The surface covered by this nanobody lies on a bacterial four helix bundle protein, where a stretch of charged and polar side chains runs beside a patch of aromatic and other hydrophobic ones. All structures and outcomes here are computed rather than measured, so experiments might show something different.

Target sequence: MSAFQRFEDIEAWQKARELTKAIYALSNDGQFSRDFGLRDQIRRASVSIMSNIAEGFGRGGNKEFIQFLSTAKGSASEVQAQLYVALDAGYINQDQFQKLYSETEATARMIAGLLRYLQNSDFKGAKYK

Starting nanobody: EVQLLESGGGEVQPGGSLRLSCAASGFTISSYRMSWYRQAPGKQREWVSTITTIGSTHYAESVKGRFTISRDNAKNTLYLQMSSLRAEDTAVYYCARAEPFGFVFDDSLVDVWGQGTLVTVKP

A model of the two together, with the target as the first chain:
């Protein structure tokens, strides 16, 4: 099999990309788009998930990948916290909140699965570098 | 109890078409990365196609444009539509389930394999 090992082929990264698209769409409308503080915070947190997965992969070592994935997981928690703020401020409704909260949780679970896999690997780093 | 059961294999002429099915039980296919692999006699198993949890589709270069992966979440069934078949497509085709966090073509993350269905393309 001819396979490219690129961060774009990591499913957790793909999921984070879809989440970020949704966060940008959500925060570009109505009252949410005019709260520059919250809008910018949640956008940065969602982009941080993507960026940390990509950078961790690109650094080439399992130990570094684990560190960056842990940071990415933390950024997912930030997105979830900030979704509560958007909900309480009336910028998003319950359906929008629950959908994105669940998508963020699914992303975090994928990151956690990859973390567990890397932490338990007998040949740390070899699979992805 | 998690199981994958392939069907739809058989003999076809070059240029012909087949549709493979993979009935899944014991889990919801939309929650996992679902893939097709194939193994020709005497060769290593190779990745063919993947559909991800978000529904994106990926194909090996050798089958791109000829094969289409899809799923029916209501029937919990994965499909591979094969067209413009060639002799080199002759293989046992396997359905596979994997955790959705690694590379889409990484078979080390596969935790459930089907038993396979034989596709033979005759001259």
């Amino acid at each position: 099999m001819s396979a490219f090992q690129r961060f774009e082929d990591i499913e957790a990264w793909q999921k984070a990309r879809e989440l970020t698209k949704a966060i940008y769409a959500l925060s570009n409308d109505g009252q949410f788009s005019r709260d520059f503080g919250l809008r910018d915070q949640i956008r940065r947190a969602s982009v941080s998930i993507m960026s940390n997965i990509a950078e961790g992969f690109g650094r080439g070592g399992n130990k570094e990948f684990i560190q960056f994935l842990s940071t990415a997981k933390g950024s997912a928690s930030e997105v979830q916290a900030q979704l509560y703020v958007a909900l309480d401020a009336g910028y998003i409704n319950q359906d929008q909140f629950q959908k994105l909260y669940s998508e963020t949780e699914a992303t975090a679970r994928m990151i956690a699965g990859l973390l567990r896999y890397l932490q338990n690997s007998d040949f740390k780093g070899a699979k992805y570098k | 109890e998690v199981q994958l059961l392939e069907s739809g294999g058989g003999e076809v002429q070059p240029g012909g078409s087949l549709r493979l099915s993979c009935a899944a039980s014991g889990f919801t296919i939309s929650s996992y990365r679902m893939s097709w692999y194939r193994q020709a006699p005497g060769k290593q198993r190779e990745w063919v196609s993947t559909i991800t949890t978000i529904g994106s589709t990926h194909y090996a270069e050798s089958v791109k444009g000829r094969f289409t992966i899809s799923r029916d979440n209501a029937k919990n069934t994965l499909y591979l539509q094969m067209s413009s078949l060639r002799a080199e497509d002759t293989a046992v085709y396997y359905c596979a389930r994997a955790e959705p966090f690694g590379f889409v073509f990484d078979d080390s993350l596969v935790d459930v394999w089907g038993q396979g269905t034989l596709v033979t393309v005759k001259p």

Numbering is sequential along each chain, with no antibody scheme. At the start, the binder's CDR2 loop meets target Glu11, Gln14, Lys15 and Glu18. Its CDR3 loop covers hydrophobic target residues including Phe4, Ile10, Met110, Leu114 and Tyr117, and pairs its backbone with those of target Asp9 and Glu11. Each candidate makes substitutions in the baseline, the best binder so far.

## Candidate 1

What consequence does p.Pro100Leu/p.Phe105Ile have for binding?

Predicted binding becomes weaker. In the baseline's CDR3, Pro100 rests on target Met110, and Phe105 on target Phe4, Gln5 and Asp9. The candidate has no reliable placement, so its contacts are unknown. Losing either proline's rigidity or the broad aromatic ring could be responsible.

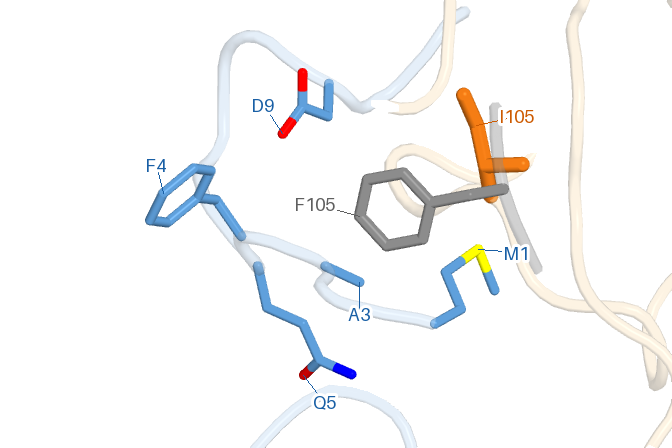
The p.Phe105Ile substitution is overlaid on the earlier pose, with the old side chain gray, the new one orange, and target residues including Phe4, Gln5 and Asp9 blue. Here and below, any dashes link polar atoms that lie close in one sampled model; only those that persist from model to model count as bonds in the text.

## Candidate 2

How does p.Ile54Ser compare with the baseline?

It probably underperforms. Binder Ile54, in CDR2, lies against target Gln14, Lys15 and Glu18, whose polar ends sit on hydrocarbon stems. Serine may cover too little of them in this arrangement, though the candidate's pose is too uncertain to tell.

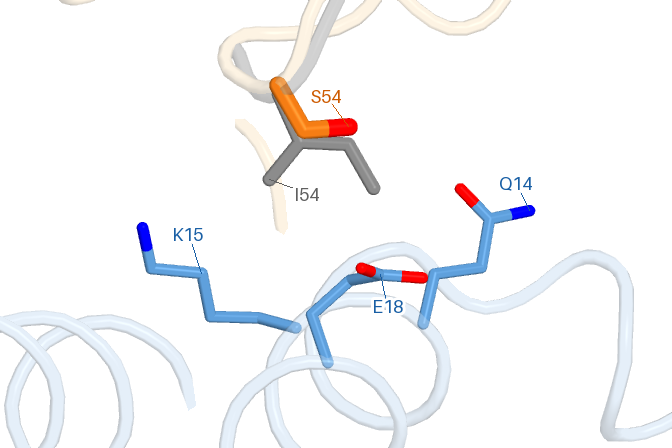
The p.Ile54Ser substitution is overlaid on the earlier pose beside target Gln14, Lys15 and Glu18.

## Candidate 3

What does p.Phe101Tyr/p.Asp106Gly do to affinity?

It lowers predicted affinity. In CDR3, Phe101 covers target Met110, Gly113, Leu114 and Tyr117, while Asp106 forms a salt bridge with target Lys127. No dependable pose emerges. A hydroxyl in hydrophobic surroundings, a lost charge or a looser loop could each contribute.

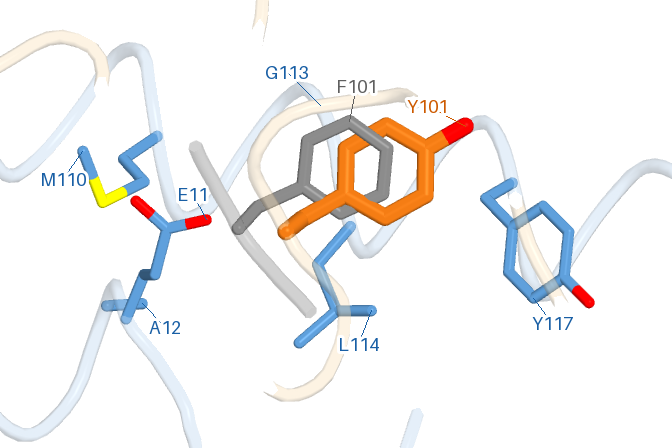
The p.Phe101Tyr substitution appears with target Met110, Gly113, Leu114 and Tyr117.

## Candidate 4

What follows for binding from p.Pro100Tyr?

Binding is predicted to weaken. The binder gives up a compact ring against target Met110, and the tyrosine version cannot be placed with confidence. Proline may suit this spot because it is small and constrains CDR3, which would also fit the earlier candidate containing leucine.

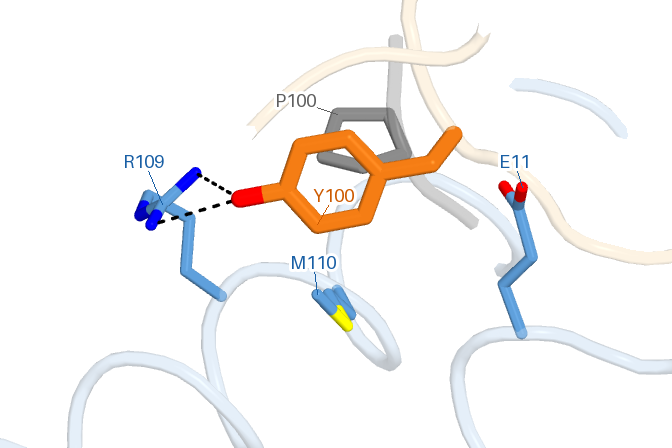
Target Glu11, Arg109 and Met110 are drawn with p.Pro100Tyr.

## Candidate 5

How does p.Thr52His fare against the baseline?

It is expected to do worse. Binder Thr52, in CDR2, sits against target Glu11. Histidine's larger ring may not fit there, but without a trustworthy pose, crowding remains an inference.

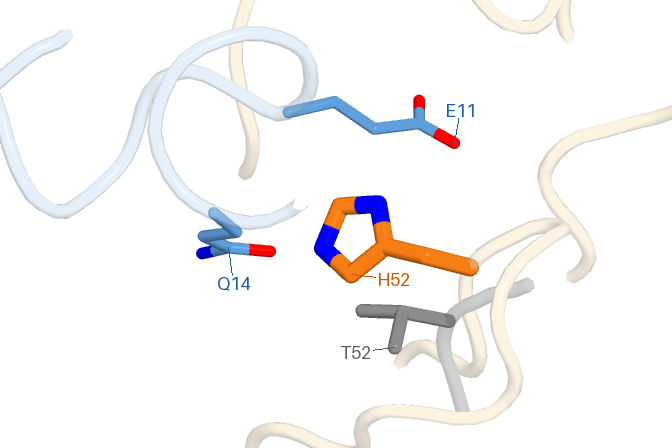
The p.Thr52His substitution is shown beside target Glu11 and Gln14.

## Candidate 6

What happens to affinity with p.Ile54Val?

Predicted affinity holds about steady, and the starting design remains the baseline. Valine's contacts are unresolved. Unlike serine, it keeps isoleucine's branched hydrocarbon character, which may be enough against target Gln14, Lys15 and Glu18.

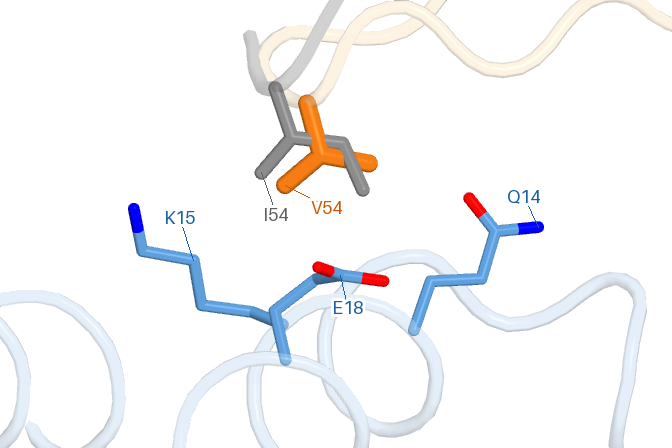
Target Gln14, Lys15 and Glu18 are drawn with p.Ile54Val.

## Candidate 7

What consequence does p.His58Tyr have for binding?

Predicted binding becomes stronger, and this candidate becomes the baseline. In CDR2, His58 only grazes target Gln14, whereas tyrosine forms a hydrogen bond with it, plausibly thanks to its longer reach. Binder Arg33, in CDR1, also comes to rest against target Glu11.

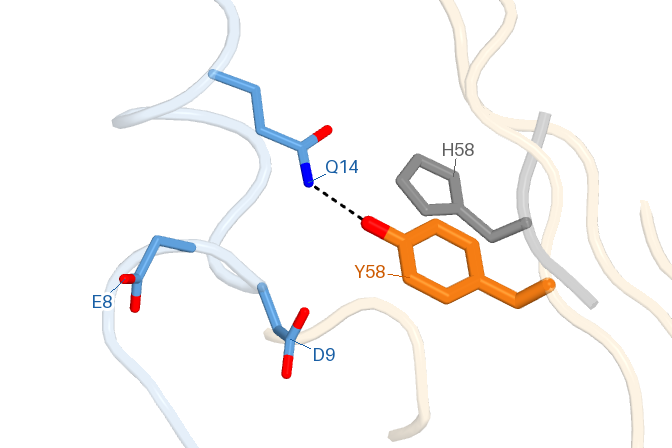
The p.His58Tyr substitution appears with target Glu8, Asp9 and Gln14.

## Candidate 8

How does p.Asp106Leu compare with the new baseline?

It probably falls short. In this baseline, binder Asp106 hydrogen-bonds to target Tyr117 and Tyr128. Leucine's side chain cannot, and merely leans on that Tyr117. New hydrogen bonds from binder Thr53 to target Glu11 and from binder Tyr58 to target Asp9 apparently do not compensate.

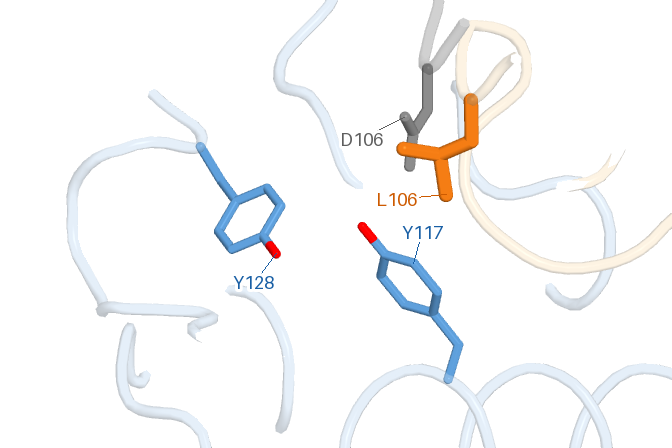
Target Tyr117 and Tyr128 are drawn with p.Asp106Leu.

## Candidate 9

What does p.Phe101Tyr/p.Phe103Leu do to affinity?

It lowers computed affinity. Binder Tyr101 retains only target Gly113, losing Met110, Leu114 and Tyr117. Binder Phe103 touches target Gln5, Asp9, Ile10, Phe57 and Tyr128, but its leucine replacement finds no lasting partner. The backbone bonds from binder Gly102 and Val104 to target Glu11 and Asp9 also vanish, although binder Thr53 gains a hydrogen bond to that glutamate. CDR3 seems to loosen, and neither substitution can be singled out.

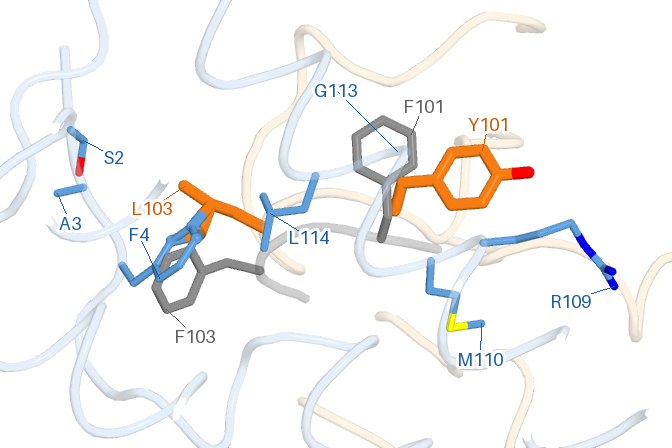
The p.Phe101Tyr/p.Phe103Leu pair appears with target residues including Phe4, Met110, Gly113 and Leu114.

## Candidate 10

What follows for binding from p.Thr53Arg?

Predicted binding becomes far weaker. Binder Thr53, in CDR2, makes a backbone hydrogen bond to target Glu11. Arginine might seem a natural partner for glutamate, yet no credible pose results. Its long side chain may be too bulky where the loop approaches so closely.

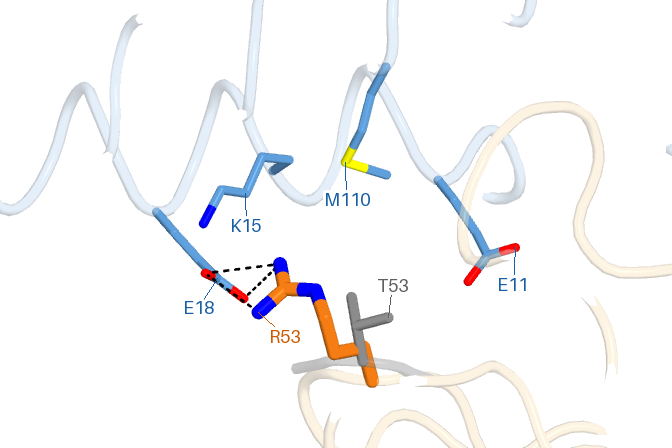
Target Glu11, Lys15, Glu18 and Met110 are drawn with p.Thr53Arg.

## Candidate 11

How does p.Ser56Ile fare against the baseline?

It probably outperforms the baseline, and is carried forward alongside binder Tyr58. In CDR2, Ser56 has no consistent target contact, while isoleucine settles against target Gln14, likely covering its hydrocarbon stem. Binder Tyr58 also gains a hydrogen bond to target Asp9.

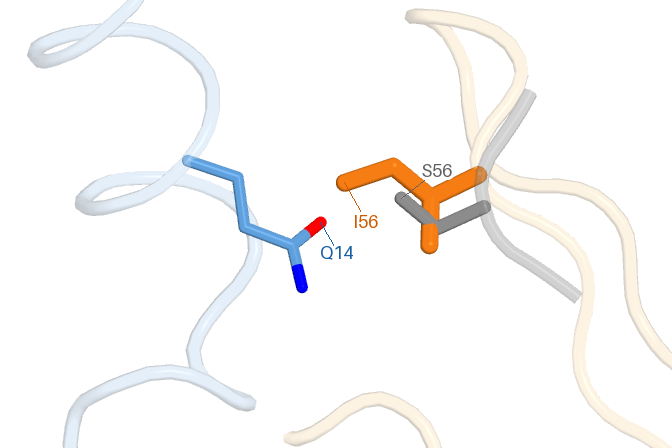
The p.Ser56Ile substitution is shown beside target Gln14.

## Candidate 12

What happens to affinity with p.Phe103Leu?

Nothing meaningful is predicted, so the baseline keeps phenylalanine. That ring contacts target Phe4, Ile10 and Phe57. Leucine instead meets target Gln5, Asp9, Ile10 and Tyr128, with a backbone hydrogen bond to the last, and binder Ser108 bonds to target Tyr117. The exchange appears even. This casts suspicion on p.Phe101Tyr in candidate 9, although the baseline there differs.

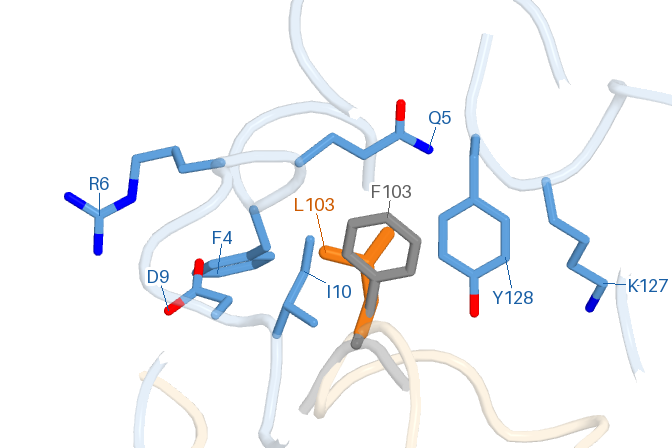
The p.Phe103Leu substitution appears with target residues including Phe4, Gln5, Asp9, Ile10 and Tyr128.

## Candidate 13

What consequence does p.Ile54Ser/p.Val104Asn have for binding?

Predicted binding becomes far stronger, and both substitutions enter the baseline. The binder shifts on the target. Its position 54 trades packing against target Gln14 and Glu18 for a hydrogen bond to Glu18. In CDR3, position 104 gives up its backbone bond to target Asp9 and only brushes target Ser2, Ala3 and Phe4.

Elsewhere, binder framework residue Trp47 meets target Met1, binder Thr52 hydrogen-bonds to target Gln14, and binder Tyr58 presses against target Asp9, while binder Asp106 loses its bond to target Tyr117. Since serine alone fares worse in candidate 2, its value may depend on the new pose, but neither substitution can claim the gain separately.

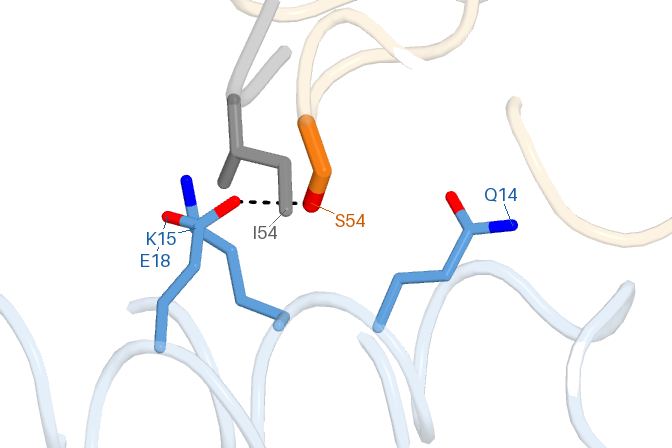
Target Gln14, Lys15 and Glu18 are drawn with p.Ile54Ser.

## Candidate 14

How does p.Arg33Ile/p.Phe103Leu compare with the new baseline?

It is expected to do far worse. Binder Arg33 now forms a salt bridge with target Glu11. Binder Phe103 pairs its backbone with target Phe4 and nestles among target Phe4, Ile10, Phe65, Leu114, Tyr117 and Leu118. The candidate cannot be reliably positioned. Isoleucine removes the charge, and leucine, tolerated before the shift, may underfill this pocket, so either could matter.

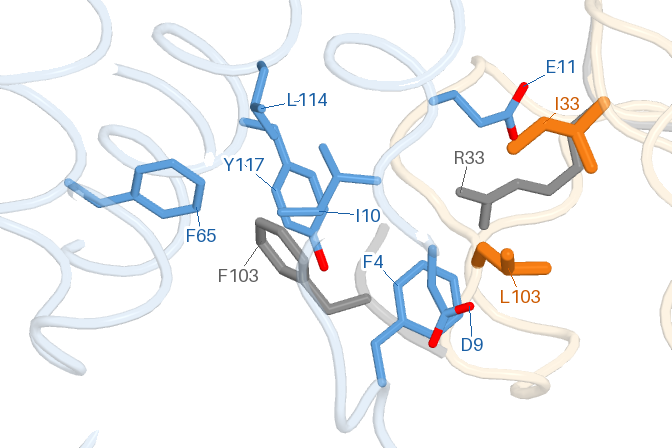
The p.Arg33Ile/p.Phe103Leu pair is overlaid on the earlier pose near target Phe4, Ile10, Glu11, Phe65, Leu114 and Tyr117.

## Candidate 15

What does p.Thr53Ile/p.Tyr58Phe do to affinity?

It sharply lowers predicted affinity. Binder position 53 still touches target Met110 but loses its hydrogen bonds to target Glu11. Binder position 58 still touches target Asp9 but no longer bonds to it or to target Gln14. Binder Ser54 switches from target Glu18 to Gln14, and the bonds from binder Thr52 to target Gln14 and binder Phe103 to target Phe4 disappear. Packing alone seems a poor replacement for the hydroxyls, though their separate shares are unknown.

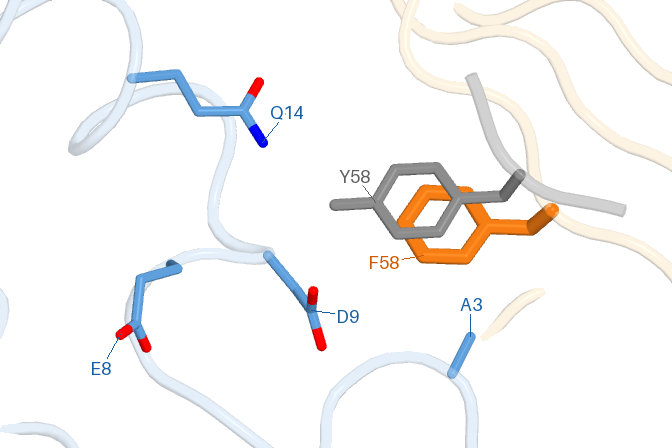
The p.Tyr58Phe substitution appears with target Ala3, Glu8, Asp9 and Gln14.

## Candidate 16

What follows for binding from p.Phe105Met?

Modelled binding becomes far weaker. Binder Phe105 lies against target Met1 and Phe4, whereas methionine holds no stable contact. Binder Phe103 also loses its backbone bond to target Phe4 and its contact with target Leu118. A flat, rigid ring may brace this part of CDR3 in a way a flexible chain cannot.

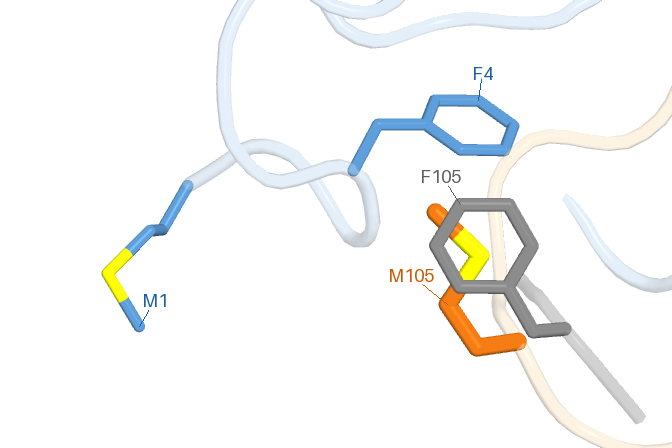
Target Met1 and Phe4 are drawn with p.Phe105Met.

## Candidate 17

How does p.Asn104Ile fare against the baseline?

It probably underperforms by a wide margin. Binder Asn104 only skims target Ser2, Ala3 and Phe4. Isoleucine packs against target Asp9, and binder Asp106 regains its bond to target Tyr117. However, binder Trp47 leaves target Met1, and binder Phe101 leaves target Leu114 and Tyr117. A branched hydrophobic residue, like the original valine, may favor a loop shape that sacrifices these contacts.

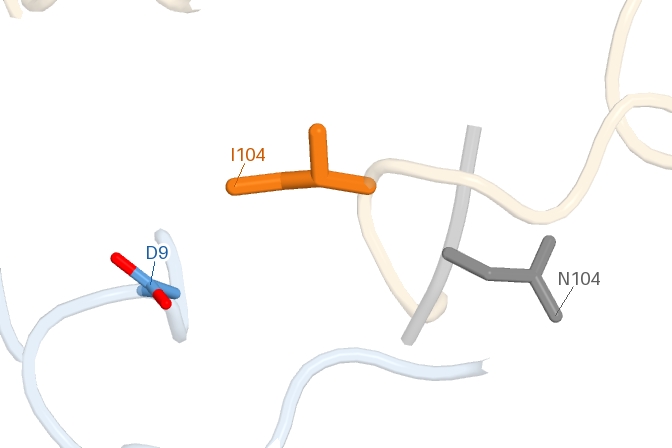
The p.Asn104Ile substitution is shown beside target Asp9, with the old binder overlaid on the new pose.

## What the target wants

The best design is candidate 13, which carries p.Ile54Ser/p.Ser56Ile/p.His58Tyr/p.Val104Asn and is predicted, with a confidently modelled interface, to bind far better than the start.

Final nanobody: EVQLLESGGGEVQPGGSLRLSCAASGFTISSYRMSWYRQAPGKQREWVSTITTSGITYYAESVKGRFTISRDNAKNTLYLQMSSLRAEDTAVYYCARAEPFGFNFDDSLVDVWGQGTLVTVKP

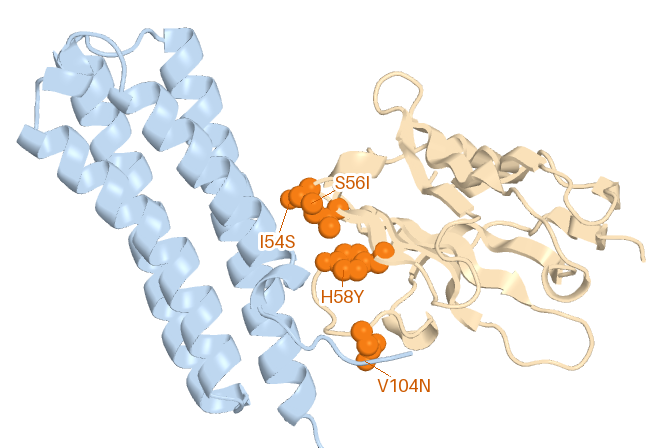
The whole final complex shows the target in pale blue and the binder in pale orange, with side chains that differ from the start as orange spheres.

Along the target's polar stretch, the predictions favor well-placed hydrogen-bonding groups. Target Glu11 takes a positive charge from binder Arg33 and hydrogen bonds from binder Thr53. Small hydroxyl-bearing residues at binder positions 52 and 54 serve target Gln14 and Glu18, binder Tyr58 reaches target Asp9 and Gln14, and binder Ile56 adds hydrophobic cover.

On the hydrophobic patch, they favor a CDR3 with compact Pro100 and aromatic Phe101, Phe103 and Phe105, while binder framework residues Tyr37 and Trp47 meet target Met1. They also prefer asparagine to isoleucine at binder position 104, despite its slight direct contact.

The predictions argue against bulky replacements at binder positions 52, 53 and 100, against removing the hydroxyls at 53 and 58 together, and against losing the ring at 105. Tyrosine at 101 is suspect, though never tried alone. Positions 54 and 103 suggest that a preference found in one pose deserves retesting once the binder shifts.